# A two-helix minibinder against a Clostridium DUF2935 protein

One phenylalanine stood out on the target, a DUF2935 domain-containing protein from Clostridium: both helices of the 64-residue starting minibinder leaned on its ring. All structures and binding outcomes here came from computational prediction, and none was measured in an assay.

Target sequence: MLSSQRYLTLSLELHLFFGRIMKEHSIFLEASFTPKNSKLSKEADSYKVRFEKLLLDTIRISDGFPRKSVIDSGEIFTDYTLSTEKKTQYYTGIDINSKITILEKALGCESKKHIDSKMLKSVCEINNRAKKLVSGLIELKERILDEMLCCKLFNVFI

Starting binder: MLFYNFFGAFSKESLKVWKMFIKLIDIADELFEGDGSEEEFEKLFKKASKKYSKMVKKFEKKFK

The two are predicted to dock like this:
Amino acid sequence: MLSSQRYLTLSLELHLFFGRIMKEHSIFLEASFTPKNSKLSKEADSYKVRFEKLLLDTIRISDGFPRKSVIDSGEIFTDYTLSTEKKTQYYTGIDINSKITILEKALGCESKKHIDSKMLKSVCEINNRAKKLVSGLIELKERILDEMLCCKLFNVFI
Amino acid sequence: MLFYNFFGAFSKESLKVWKMFIKLIDIADELFEGDGSEEEFEKLFKKASKKYSKMVKKFEKKFK
């Protein structure tokens, strides 16, 4: 039987890893559009904002729970993440919430904190929000990929 | 970094990684309900992490 501490730890690590990926991929999708594709750019930006919020909510309850190996993996952040976020924001004009990276770097690990029902409820809510957001971004990306294929086929007809 | 991921964001391979995220959330919910397998969770999480890392390295090699 999985303990509440293991459920919470595994779920939080999952969101720290994937939440970072999802917000970054939303930024890259947004950065790829010209002004003519403002609707797609706005859709991607809305996912970036919502994944940033979700990641902040994850961080807020994560202190002390993640394994050291996950924190130190380089998959959540590196020594270069903050400077790269500042450069990306400068060159693209896309707002990037660098407070997230500051808070991630401050996370403690493996400190055997007490778990209450409020924390478990928060993780369940984060799980539900994440599924909806990821499903939505999958659908957006599939639509973008289909449009890219259509444009390639159109170019070949000439 | 935001970094090595640009073309990964447009690849179909990243869709597989994103779908693995959904599946991992479902397994975590099953673990909370007492029906899930921690071994299945850890195996799939490791697989997703490895697939993501390979995707990042493939991008680095192509553009360096």

That phenylalanine was target F18. The binder's first helix ran from target F28 past K141 and H15 toward Y7, while its second covered target L10, L14 and F17. Changes always refer to binder residues.

## The first helix and the face around target H15

Trial 1 made L2M+K12Y+I25L+F41I. L2 had touched target E24, F28 and T88, K12 had grazed L145, I25 had sat among H15, N127, A130 and K131, and F41 had covered L10 and L14. Predicted binding was weaker than for the start. Y12 settled against target L145, but L25 exchanged A130 for L14 and the shorter I41 no longer reached L14, perhaps loosening the fit.

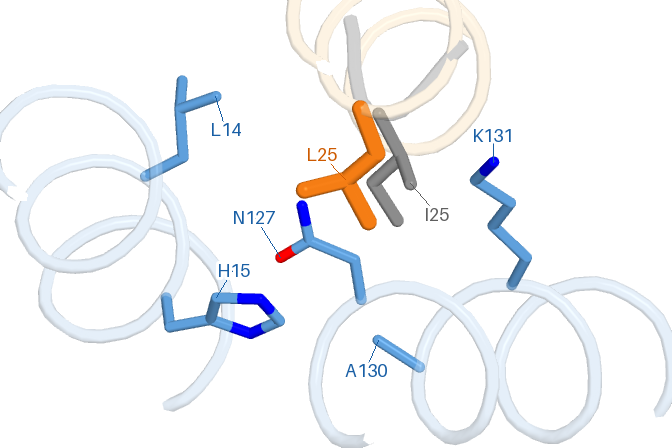
I25L beside target H15, N127, A130 and K131, with the old side chain gray, the new one orange and target residues blue. Throughout, dashed lines are the polar contacts of just the one model drawn; the discussion ignores those that don't recur across predictions.

Trial 2, I25Y+L31F, enlarged the isoleucine beside target H15 and a leucine that had touched target L2. The modelled interaction got much weaker. Y25 hydrogen-bonded to target H15, but binder F21 lost that histidine and binder W18 lost its bond to target H25. The added bulk may have displaced its neighbors.

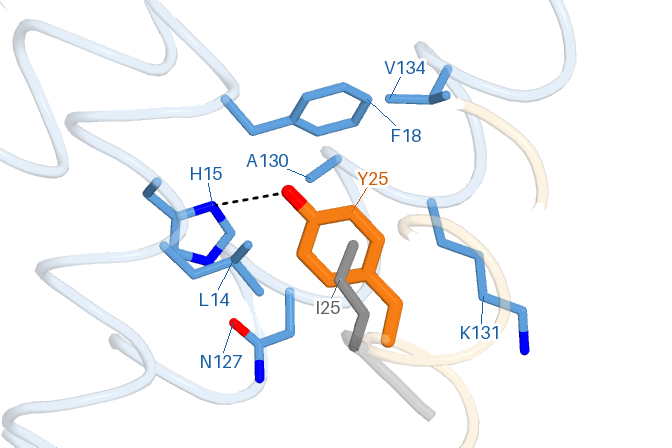
I25Y with target L14, H15, F18, N127 and K131.

Trial 3 combined A9F+W18E+F21V+A28Y. A9 had met target H25, F28 and K141, W18 had spanned M22, H25, L137, I138 and K141, F21 had lain among L14, H15, F18, M22 and V134, and A28 had only brushed the surface. This was a far poorer predicted binder. The pose shifted, and although E18 paired with target K141, V21 kept only F18. Removing two central rings together plausibly cost too much packing.

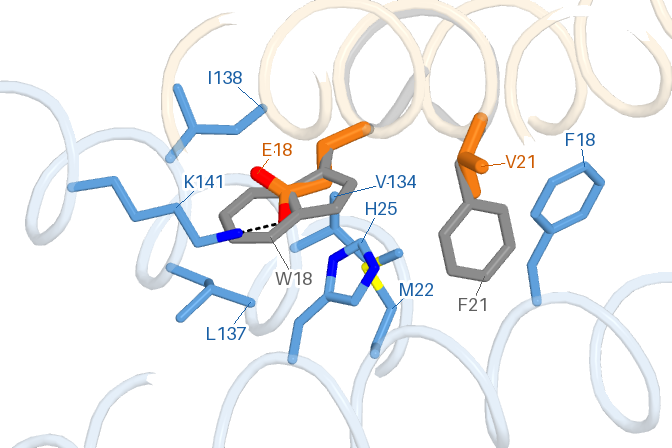
W18E+F21V with target F18, M22, H25, V134 and K141.

In trial 4, F21H+F32L replaced that central phenylalanine and another that had touched target Y7, L120 and C124. Predicted binding was about unchanged, so the start remained the best design so far. H21 retained target L14, F18 and V134, and L32 retained Y7, suggesting that a smaller ring could serve at 21.

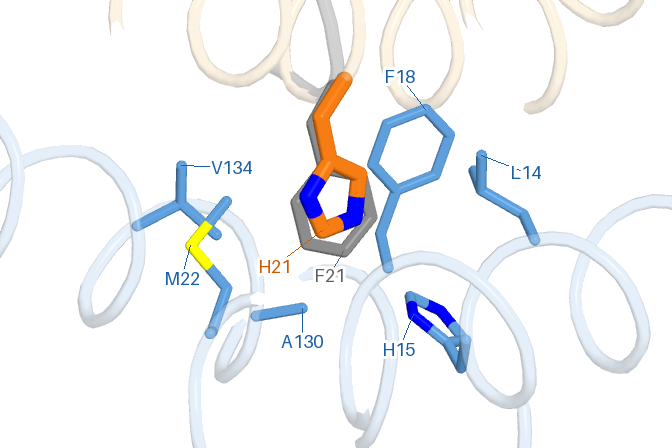
F21H with target L14, H15, F18, M22 and V134.

## Both helices around target F17, H25 and K141

Trial 5 was A9Q+D26Q+S49M+Y52W. A9 had bonded to target K141 through its backbone, D26 had formed a salt bridge with K131, S49 had touched F17, and Y52 had covered F17 and I21. The design was predicted to bind more weakly. W52 reached target H25, but neither glutamine held a steady contact, and the lost polar links may have outweighed that gain.

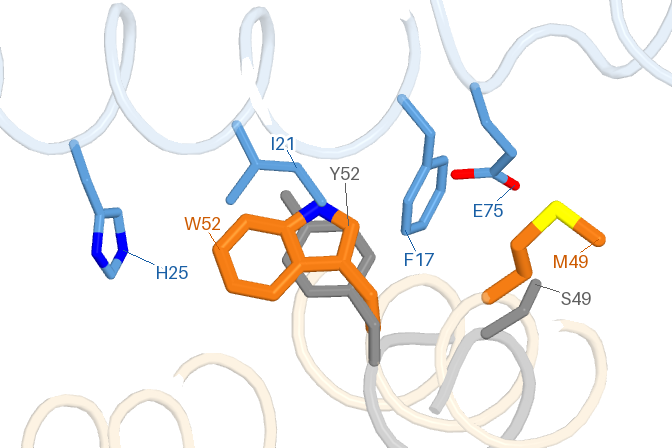
Y52W+S49M with target F17, I21, H25 and E75.

Trial 6 applied W18S+F21Y+F32P+F45Y to the tryptophan bonded to target H25, the central ring beside H15, the ring on Y7, and a second-helix ring on L14, F17 and F18. Predicted binding was stronger, and all four changes were carried forward. S18 hydrogen-bonded to target K141, Y21 to H15 and Y45 to E75, while P32 stayed on Y7. Y21 also kept the old ring's packing and added target G19. Hydroxyls finding polar partners probably helped, though no single change could be credited.

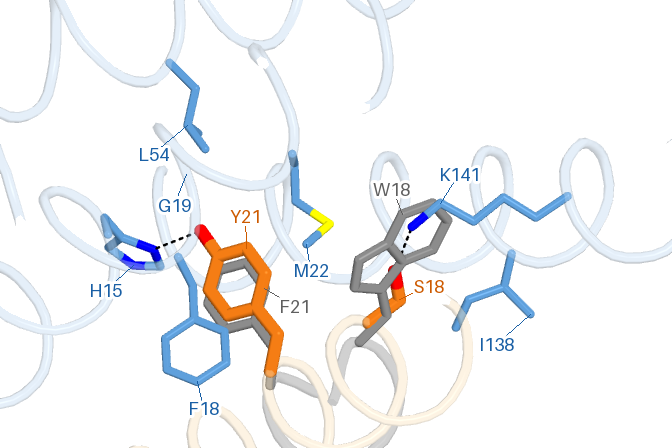
F21Y+W18S with target H15, F18, G19, M22, I138 and K141.

Trial 7 added K12R+E38K+S49P+Y52V to this new best design so far. K12 had skimmed target L145, E38 had paired with R6, S49 had bonded to E75, and Y52 had rested on F17, I21 and E75. The modelled interaction got far weaker. The pose moved, and positions 38, 49 and 52 all lost steady contact. Lysine facing an arginine and proline within a helix were both plausible causes.

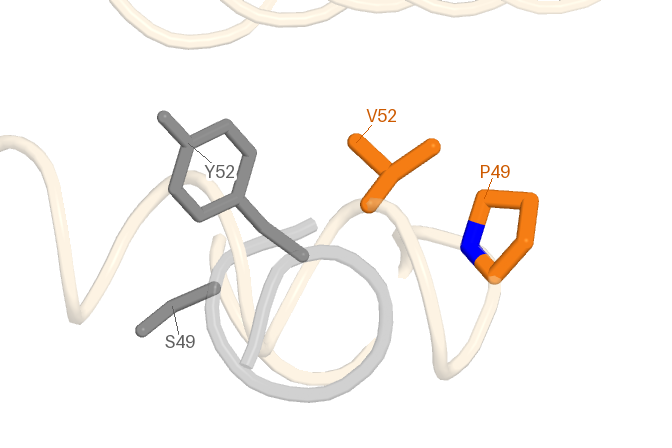
Y52V+S49P, with the old binder laid onto the new pose and no target residue close enough to draw.

Trial 8, M1L+F10L+S49P+Y52H, revisited positions 49 and 52 and replaced M1, which had touched target T78, and F10, which had nestled among F28, L29, S32, I144, M148 and V156. The result was a poorer predicted binder. H52 hydrogen-bonded to target H25, but L1, L10 and P49 made no lasting contacts. Leucine may have been too small to stand in for the ring.

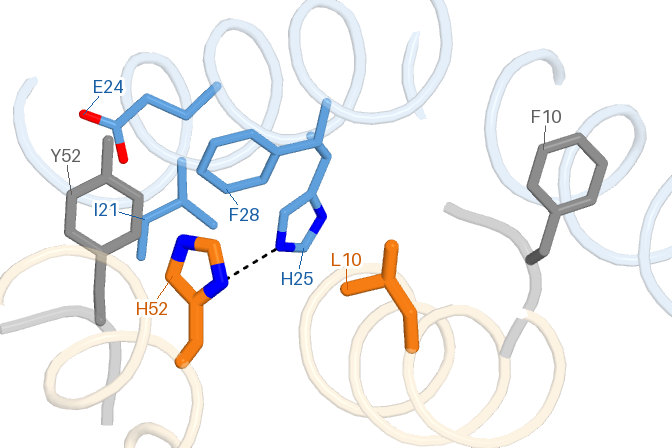
Y52H+F10L with target I21, E24, H25 and F28, the old binder laid onto the new pose.

## The nonpolar strip and its charged borders

Trial 9 made N5E+L24E+E38N+S49R. N5 had touched target H25, L24 had packed against L14 and F18, and E38 and S49 had engaged R6 and E75, respectively. Predicted binding was much weaker. R49 gained a salt bridge to target E75, but N38 lost the one to R6. E24 held a carboxylate against nonpolar side chains, where shedding its water was probably costly.

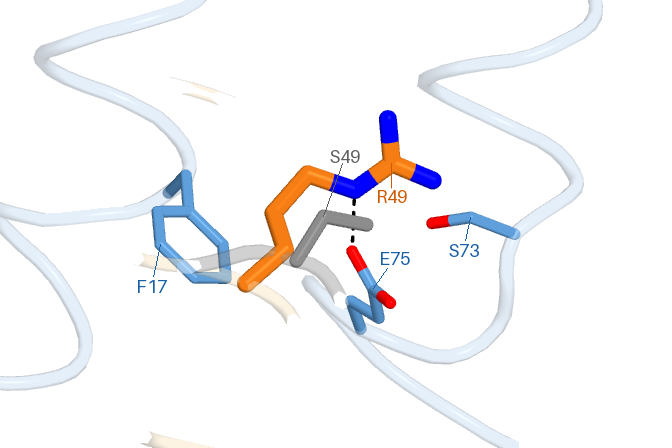
S49R with target F17, S73 and E75.

Trial 10 tested F6I+K12R+Y21E+E38S, altering the ring on target F28, the lysine near L145, the tyrosine bonded to H15 and the partner of R6. It was predicted to bind more weakly. I6 left the surface, S38 scarcely reached it, and E21 kept only target F18 and V134. A charged side chain seemed ill suited to that largely nonpolar spot.

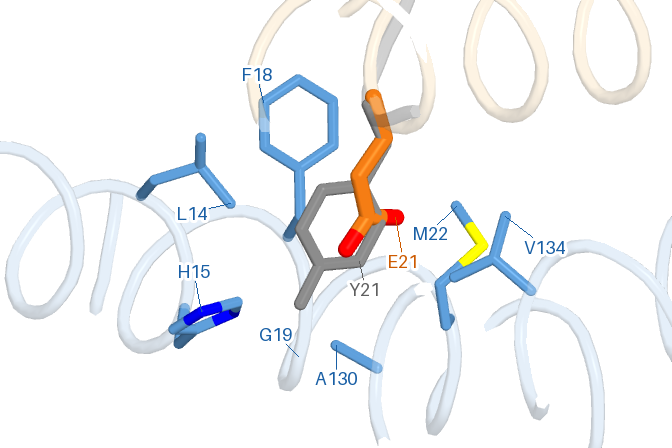
Y21E with target L14, H15, F18, M22 and V134.

In trial 11, F6L+K19R+P32E+F41I replaced residues that had met target F28, I138 and E142, Y7, and L10 and L14, in that order. The modelled interaction weakened sharply. R19 kept the bridge to target E142 but lost I138, E32 stayed on Y7, L6 hardly touched F28, and I41 again missed L14. Several small packing losses may have added up, though the contacts did not fully explain so large a drop.

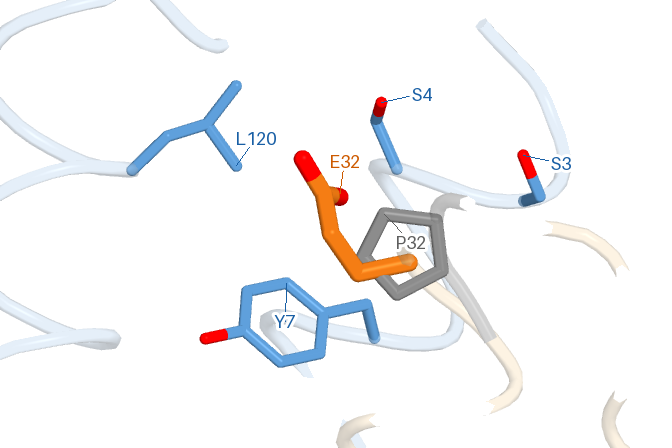
P32E with target S3, S4, Y7 and L120.

Trial 12 was A9L+I22T+L24M+Y45F. A9 had touched target H25, F28 and L29, I22 had touched V134 and S135, L24 had touched L14 and F18, and Y45 had bonded to E75. Predicted binding stayed about level, and the changes were not kept. L9 and T22 contributed little, but M24 preserved leucine's contacts and F45 spread over target E13, L14, F17 and V70, perhaps compensating.

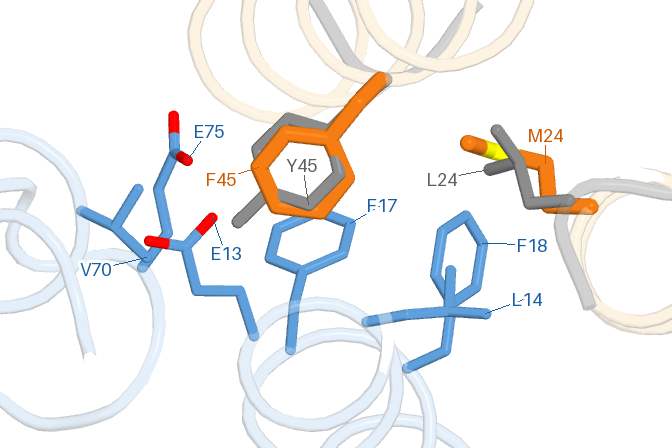
Y45F+L24M with target E13, L14, F17, F18, V70 and E75.

Trial 13, A9M+F10Y+Y21M+S49F, changed the two residues beside target F28 and L29, the tyrosine on H15 and the serine on E75. This made a poorer predicted binder. F49 lay on target F17 and E75, but M9 and Y10 had no steady contacts, and M21 lost L14, H15 and G19. Flexible methionine apparently covered the site less well than a ring.

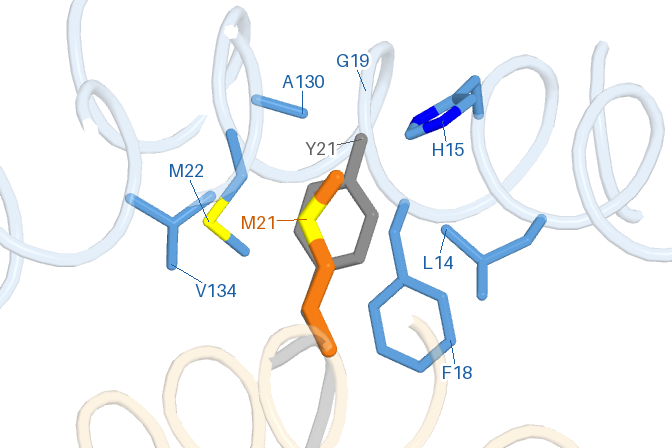
Y21M with target L14, H15, F18, M22 and V134.

## The flanks near target L145, I21 and V134

Trial 14 paired S11V+Y52E. S11 had only just reached target L145, while Y52 had lain on F17, I21 and E75. The design was predicted to bind more tightly and became the best design so far. V11 packed against target K141 and L145, and E52 hydrogen-bonded to H25 despite the like charge of nearby E24. Binder F7 also replaced F6 on target F28. Either change could have helped, but H52 had also bonded to H25 in a losing design, so that bond was no guarantee.

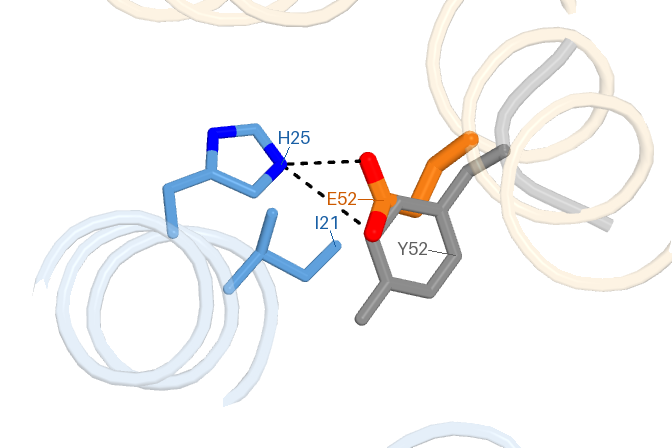
Y52E with target I21 and H25, the old binder laid onto the new pose.

Trial 15 introduced I22R+F41M+E42V+E52G. I22 had packed against target V134, S135 and I138, F41 had covered L10 and L14, E42 had paired with R67, and E52 had bonded to H25. Predicted binding was far weaker. R22 bonded to target S135, but M41 lost L14, V42 lost the salt bridge and G52 barely reached I21. The second helix had probably given up too many anchors.

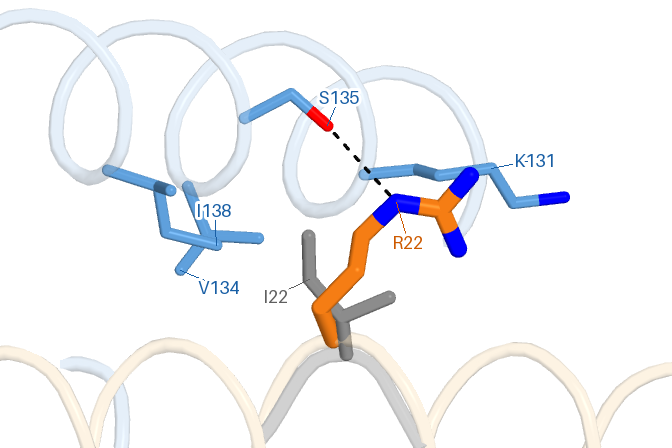
I22R with target K131, V134, S135 and I138.

Trial 16 made D35K+Y45F. D35 sat in a loop without steady target contact, and Y45 now lay on target L14, F17 and F18 with no bond to E75. The modelled interaction hardly changed, and neither change was kept. K35 stayed clear and F45 made the same contacts, suggesting that the hydroxyl was dispensable.

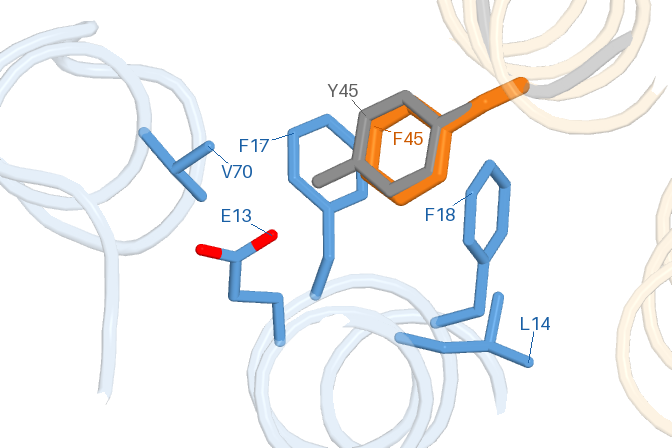
Y45F with target E13, L14, F17, F18 and V70.

## The whole interface

The best design overall came from trial 14 and carried S11V+W18S+F21Y+F32P+F45Y+Y52E. It was a far better predicted binder than the start, with a confidently modelled interface.

Final binder: MLFYNFFGAFVKESLKVSKMYIKLIDIADELPEGDGSEEEFEKLYKKASKKESKMVKKFEKKFK

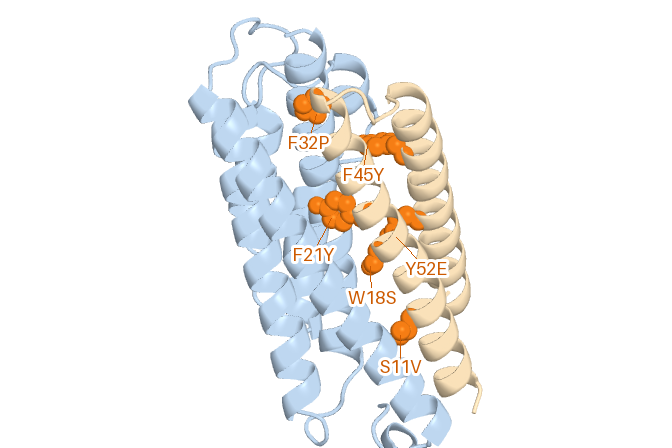
The final complex, with the target pale blue, the binder pale orange and side chains that differ from the start as orange spheres.

The predictions favored a nonpolar core over target L14, F17 and F18: a ring at binder position 21, with tyrosine also reaching target H15, leucine or methionine at 24, isoleucine at 25, phenylalanine at 41 and either tyrosine or phenylalanine at 45. Binder F7 and F10 covered the patch around target F28, and V11 covered L145.

Around that core, the favored design paired binder S18 with target K141, K19 with E142, D26 and D29 with K131, E38 with R6, E42 with R67, and E52 with H25. Because changes came in groups, the warnings are inferences. The predictions disfavored designs with acids at 21 or 24, a bulky ring at 25, proline at 49, no phenylalanine at 10 or 41, or the salt bridges to target R6, R67 or K131 removed.